Nanobody changes against a cyanovirin-N domain

The target is a cyanovirin-N domain-containing protein from Claviceps.

Target sequence: MSFSITSQNIHLREAHLLYASCLDSEGNWQDCSFDLNDCLGNDNGSFVWDGDNFMDTAANMELDGSVLTATLLDNDGEPVGPRSIDLNERITNSNGQLMFVYYA

Starting nanobody, numbered sequentially along the chain: EVQLVESGGGVVQPGGSLRLSCAASGFTSSSYKMYWYRQAAGIERELIAAIFSSGSMQYVDSVKGRFTISRDNSENTMYLQMNSLRAEDTGLYYCARRERIPTGGGTRYSEPSWGQGTLVTVSS

A model of the two together, with the target as the first chain:
Amino acid sequence: MSFSITSQNIHLREAHLLYASCLDSEGNWQDCSFDLNDCLGNDNGSFVWDGDNFMDTAANMELDGSVLTATLLDNDGEPVGPRSIDLNERITNSNGQLMFVYYA
Amino acid sequence: EVQLVESGGGVVQPGGSLRLSCAASGFTSSSYKMYWYRQAAGIERELIAAIFSSGSMQYVDSVKGRFTISRDNSENTMYLQMNSLRAEDTGLYYCARRERIPTGGGTRYSEPSWGQGTLVTVSS
């Protein structure tokens, strides 16, 4: 499940695009990206998985390893934070591609 | 009230094709995410394809290049075109849908609604 163990050069571009070099099943490094806006949301000032467009109400995005930190707006429009979420919880390296894990 | 109904399953030989449909009714949101899952005997249900609200698509490796997910919002229907079918594709295929929940400053989605499933059998 954890993408960071098999990935290197993990960083953000444009505040919401997760980039990494991901190891594939043949042992080759593949350049990968995933738009976190497709899988992260903001529920009243907290990160939630299975949401979207988290950056619409976020600022000061930073990535430390696999941990994304940001200031989020609550339902009153007030900035709260910093808030953190570990992308290893739901992002995986699948044969050299970053993918969002859906639970059934 | 809300309902997802899968159809299009059946028996097909290896190398064949099927087109699954998932018809949605009773949903009120214009923004939603939809998914196809499958379940083979003795295995946990697994995601095979998703359409994000942005229109972006994700496929697991085992179906990439063979399966295509799509949606027709005017018919409130999602499709899964399955080509080059293999015996390991045999299973019960489910669609699921999450709807966007309006919040003051948040962007979250409901727990998934599930269909009953449609059976796909690939055998010679």

All structures and binding outcomes here are predicted, not measured.

The first mutant makes the binder changes F52->I, G104->A, T107->Y and Y109->F. F52 rests against target F34, D38, F100 and Y102, and G104 grazes target N75. T107 hydrogen-bonds to the target backbone at N42 and D52, while Y109 lies against target G51 and bonds to D52. Predicted direction of binding: sharply downward. No reliable complex emerges, so the starting design remains the template. Losing the Y109 hydroxyl may contribute, but the changes cannot be separated.

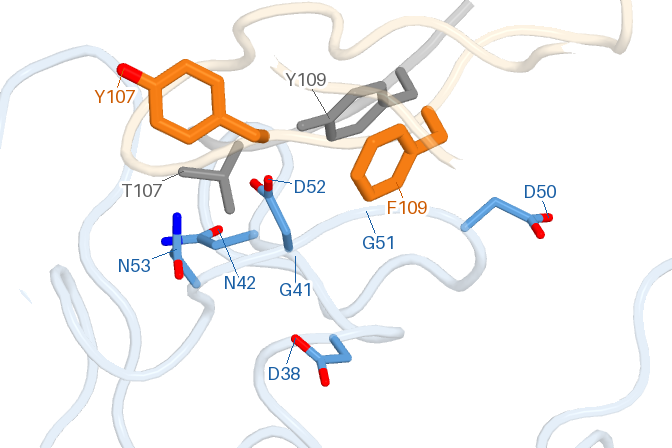
T107->Y and Y109->F near target N42, G51 and D52, with old side chains gray, new ones orange and target residues blue. In every panel, a dashed line is a polar contact in that particular model; the discussion ignores those that don't recur across predictions.

Next come S53->R and R98->Y. Binder S53 hydrogen-bonds to target D52, and R98 forms a salt bridge with target D50. The pair likely disfavors complex formation strongly. There is no dependable structure to inspect, though both changes replace a partner of this acidic loop.

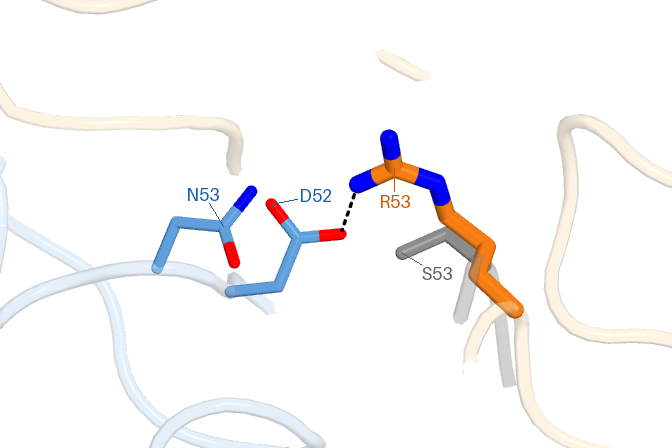
S53->R beside target D52 and N53.

Y32->N changes a CDR1 residue with no steady contact, and G105->Y accompanies it in CDR3, where the glycine backbone bonds to target T57. This binder is predicted to stick better than the template, and both changes carry forward. Y105 lies against target L73, D76 and G77. The ring plausibly buries surface that glycine cannot, although N32 may also contribute.

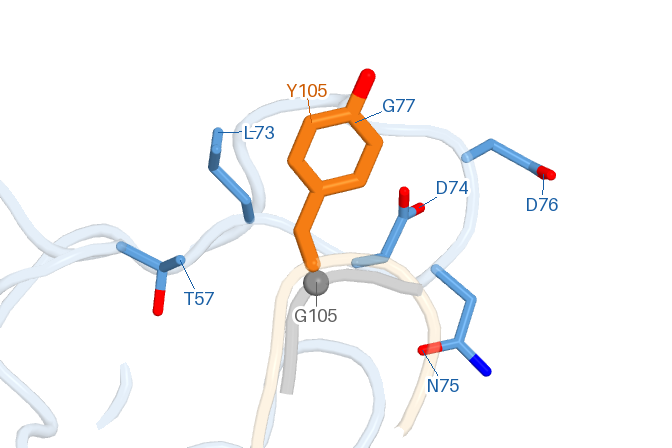
G105->Y with target T57, L73, D76 and G77.

Another mutant combines S56->P, Y105->D, T107->V and Y109->G. S56 skims target D38, Y105 covers the target's L73 patch, and T107 and Y109 bond to target N42 and D52 respectively. Computed binding heads steeply downward, with no credible docking. Removing two rings and adding a carboxylate near target D76 could both be costly.

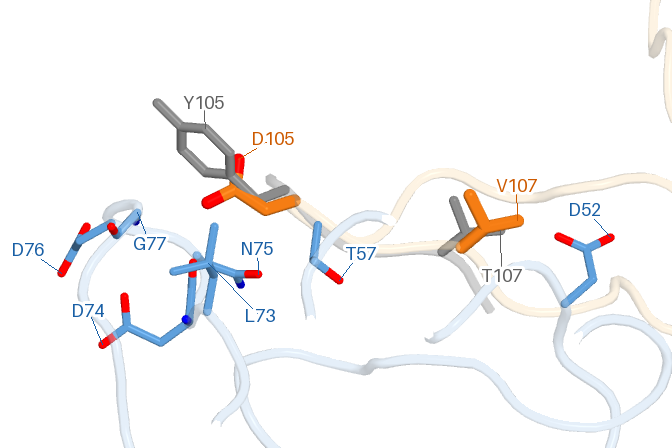
Y105->D and T107->V near target D52, L73 and D76.

F52->V alone shrinks the CDR2 side chain that meets target F34, D38, F100 and Y102. It likely leaves complex formation about unaffected, and the template stays. V52 retains only D38, but binder K33 gains a bond to the target D50 backbone, S56 bonds to target D38, and Q58 reaches target Y102. These may offset the missing ring.

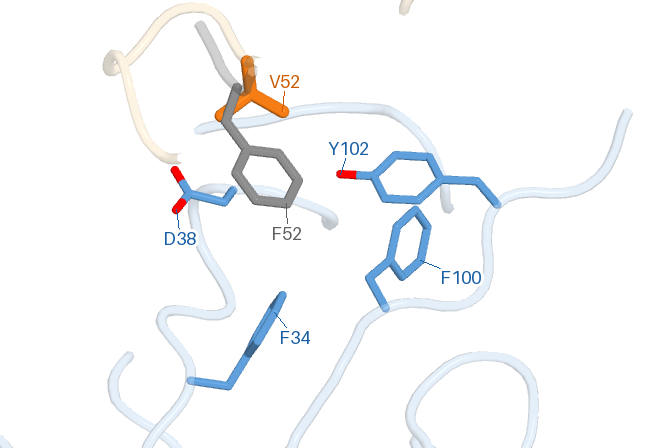
F52->V with target F34, D38, F100 and Y102.

Q58->L is paired with G104->N. Q58 sits against target M99 and F100 and bonds to the latter's backbone, while G104 brushes target N75. The mutant is expected to stick far worse than the template. Its placement is uncertain, but leucine cannot make glutamine's side-chain hydrogen bond, which is one possible cause.

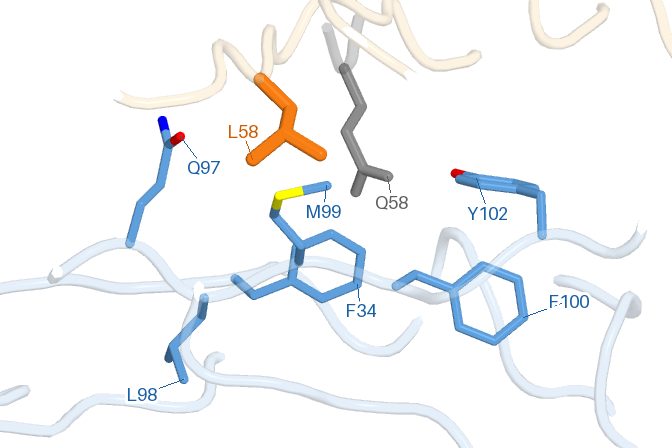
Q58->L near target M99, F100 and Y102.

Y109->L replaces the CDR3 ring that covers target G51 and D52 and bonds to D52. Predicted direction of binding: downward. Leucine contacts target D50 and G51 without that bond. Binder R100 gains a salt bridge to target D52, while Y37 loses its bond to target Y103. Nonpolar bulk seems an incomplete substitute for tyrosine here.

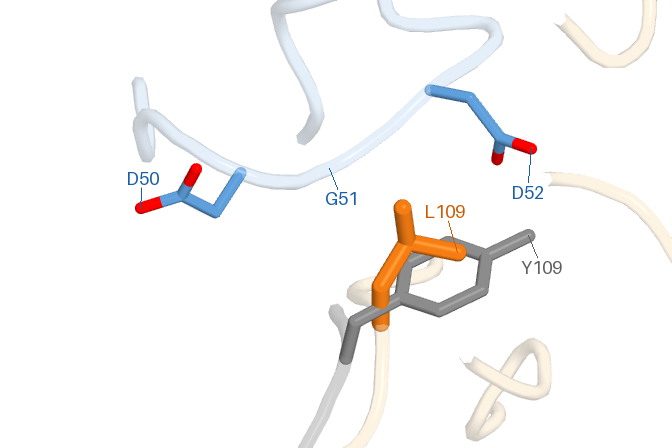
Y109->L beside target D50, G51 and D52.

T107->Y enlarges a CDR3 residue whose backbone pairs with that of target N42. It likely disfavors complex formation. The tyrosine only skims N42 and its surroundings, and binder R108 loses its salt bridge to target D43, although D61 gains contact with target N95. The ring is probably too large for close backbone pairing.

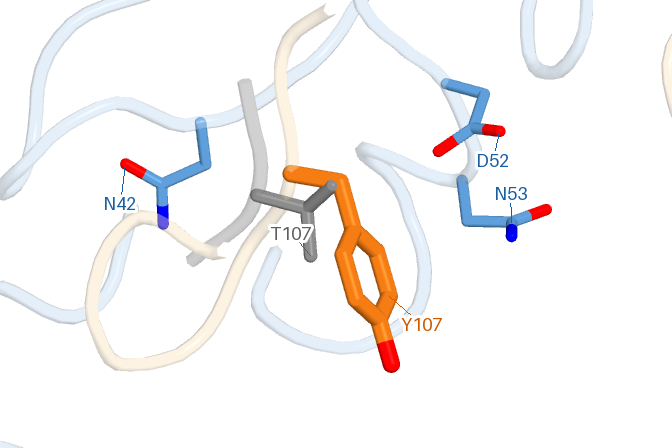
T107->Y with target N42, D52 and N53.

Y59->V alters a CDR2 residue in glancing contact with target M99. This binder is modelled as sticking worse than the template. Valine grazes target Q97 and M99 and binder D61 meets target N95, but Q58 no longer nestles against target F100. Y59 may help position its neighbor.

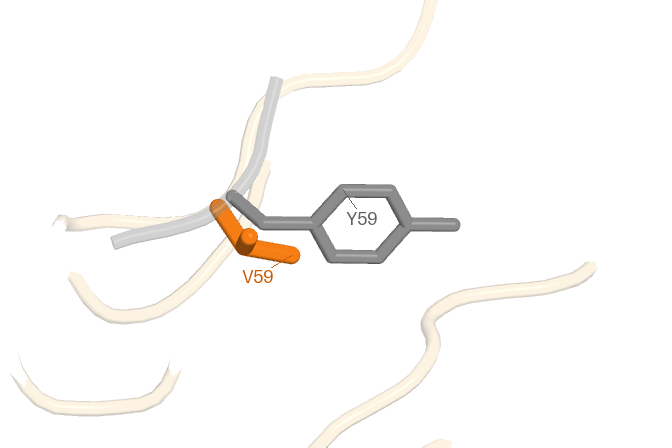
Y59->V in the binder.

R108->K changes the CDR3 residue salt-bridged to target D43. Predicted binding moves upward, and K108 joins the template. Lysine keeps the bridge, and binder Y105 now also contacts target T57. The slimmer cation may let the loop settle more snugly.

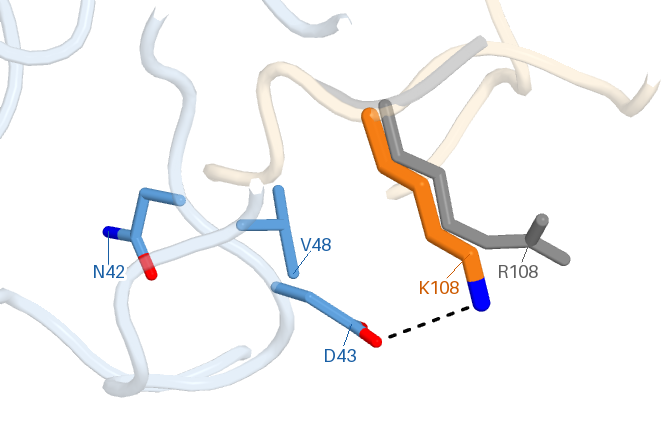
R108->K near target N42, D43 and V48.

R98->N and T107->S come together. R98 pairs with target D50, and T107 bonds to the target backbone at N42 and D52. The combination likely disfavors complex formation. S107 still bonds to both residues, but N98 loses the salt bridge. Target Y102 also trades its contacts with binder L47, A50 and F52 for Y37. Either the lost charge or this rearrangement could be responsible.

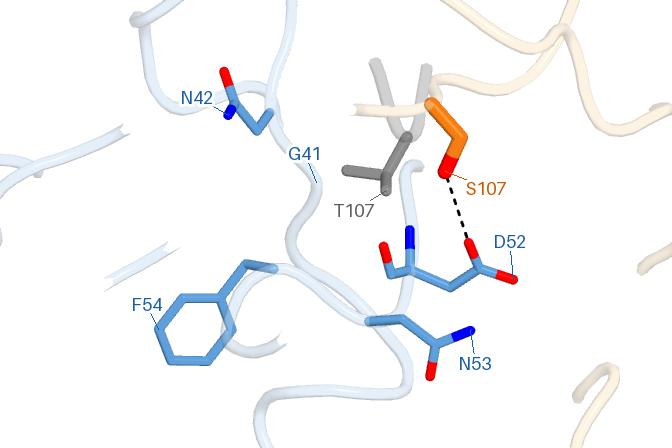
T107->S with target G41, N42 and D52.

F52->V returns on the K108 template, where the ring touches target F34, D38 and Y102. The binder is predicted to stick about as well as the template, and the change is not kept. Valine again holds only D38, and the extra K33 and S56 bonds reappear, perhaps balancing lost packing such as binder R45 against target A104.

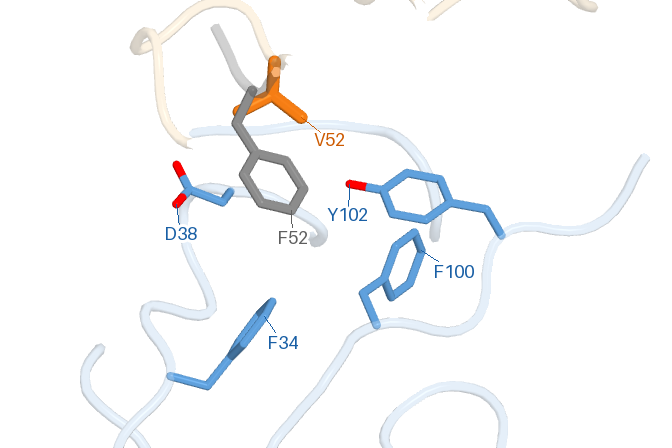
F52->V beside target F34, D38, F100 and Y102.

Now F52->V, M57->I, R98->N and T107->S are combined. F52 touches target F34, D38 and Y102, M57 has no steady partner, R98 bridges to target D50, and T107 bonds to target N42 and D52. Predicted direction of binding: upward, and all four enter the template. S107 pairs backbone to backbone with both N42 and D52, V52 touches target D38, and K33 and S56 gain their extra bonds, while S53 loses its bond to target D52. Neither I57 nor N98 makes lasting contact. The parts tested earlier were neutral or harmful, so the changes may cooperate, or I57 may help indirectly.

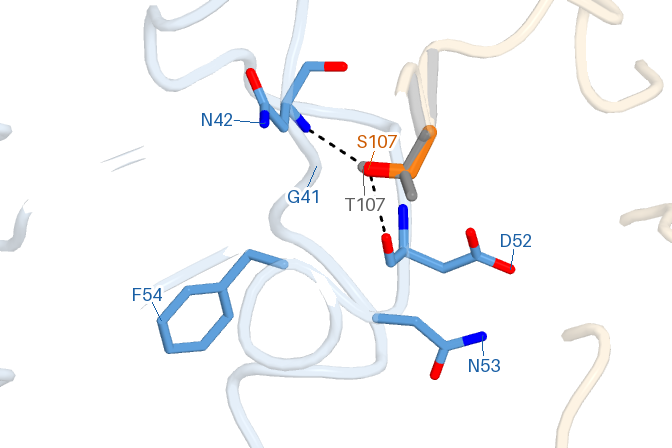
T107->S among target N42, D52, N53 and F54.

N32->Y and P102->I alter CDR1 and CDR3 residues that have no steady target contact. Together they likely disfavor complex formation severely. No trustworthy complex results, and the contacts do not explain why. Proline may be holding CDR3 in shape.

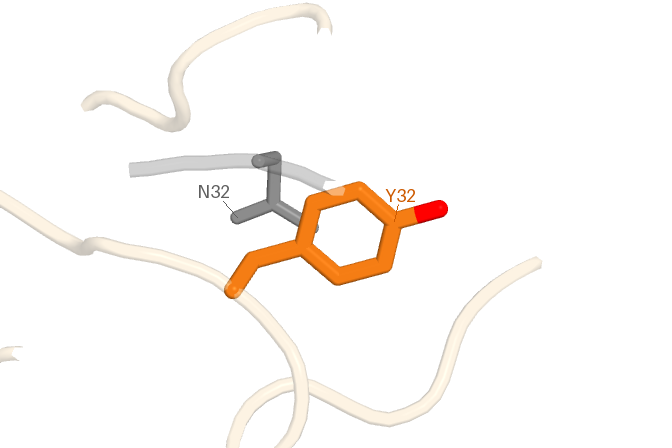
N32->Y in the binder.

V52->F restores the ring where valine touches target D38. This binder is expected to stick far worse than the template. Phenylalanine reaches target F34 and F100 as well, yet binder Y37 lets go of target Y103, and Y105 of target T57. The ring apparently disturbs seating in this background, although earlier templates accept either residue.

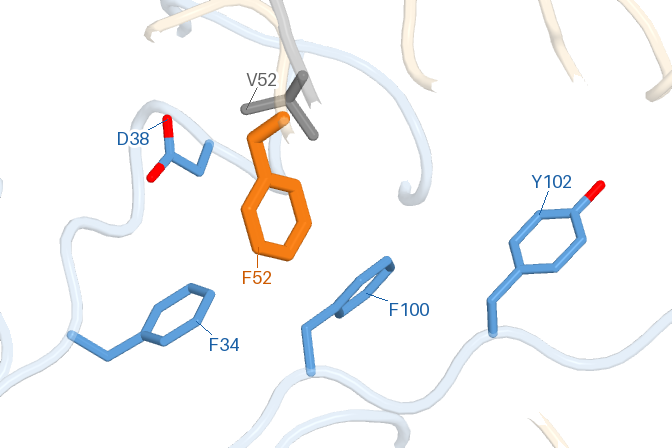
V52->F with target F34, D38, F100 and Y102.

A50->L comes with K108->N. A50 lies against target Y102, and K108 bridges to target D43. Computed binding goes sharply downward, leaving no convincing arrangement. Crowding at Y102, loss of the charge pair, or both could account for it.

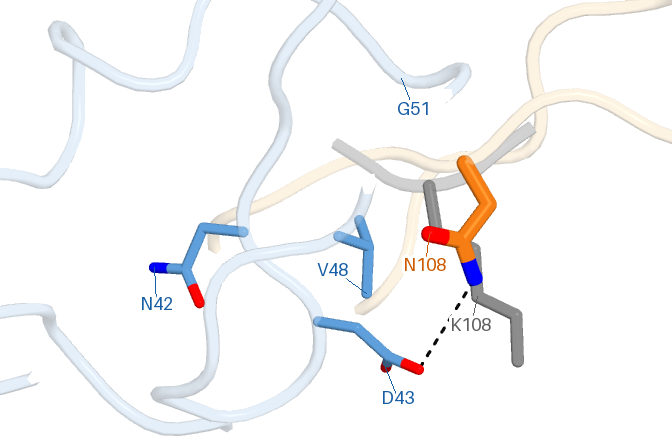
K108->N near target N42, D43 and V48.

V52->I, Q58->Y, Y59->P and G106->S form the next mutant. V52 touches target D38, Q58 holds target M99 and the F100 backbone, and Y59 and G106 brush target M99 and N42 respectively. The set likely disfavors complex formation strongly. I52 keeps its contact, Y58 moves onto target F34, D38 and Y102, and S106 bonds to target N44 and N75. Y58 also bonds to D38, but binder K33, S54 and S56 all lose their bonds to it, which may outweigh the gains.

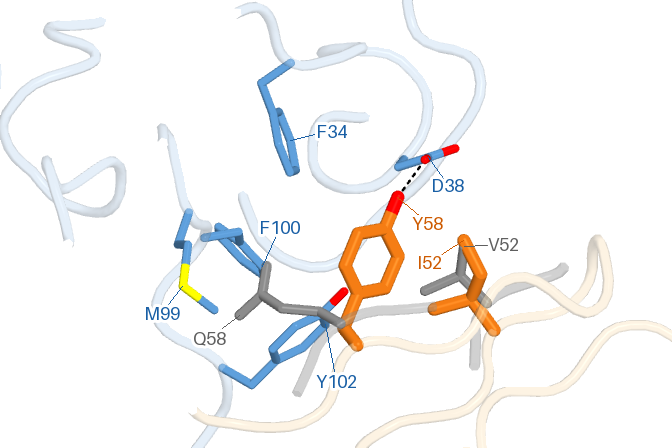
Q58->Y and V52->I with target F34, D38, M99 and Y102.

The best design overall carries Y32->N, F52->V, M57->I, R98->N, G105->Y, T107->S and R108->K, and is predicted to bind far better than the start, with a confidently modelled interface.

Final sequence: EVQLVESGGGVVQPGGSLRLSCAASGFTSSSNKMYWYRQAAGIERELIAAIVSSGSIQYVDSVKGRFTISRDNSENTMYLQMNSLRAEDTGLYYCARNERIPTGYGSKYSEPSWGQGTLVTVSS

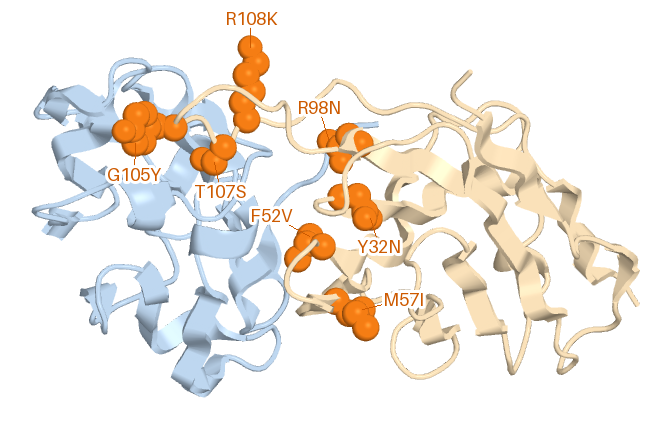
The final complex, with the target pale blue, the binder pale orange and side chains that differ from the start as orange spheres.

The predictions favor a binder that offers hydrogen bonds and positive charge to this target's acidic surface. Binder K33, S54 and S56 engage target D38, R100 and Y109 engage target D52, and position 108 meets target D43, preferably as lysine. They also favor a small polar residue at 107 for backbone pairing, tyrosine at 105 over target L73, and glutamine at 58 against the target F100 backbone, with Y59 beside it. Binder Y35, Y37, L47 and A50 cradle the target's tail from Y102 to A104. Valine at 52 is preferred only alongside I57, N98 and S107.

They disfavor a large ring at 107, leucine at 109 and valine at 59. With less certainty, because those changes came in groups, they also argue against removing the charge at 108, enlarging A50, replacing P102 or disrupting the bonds around target D38.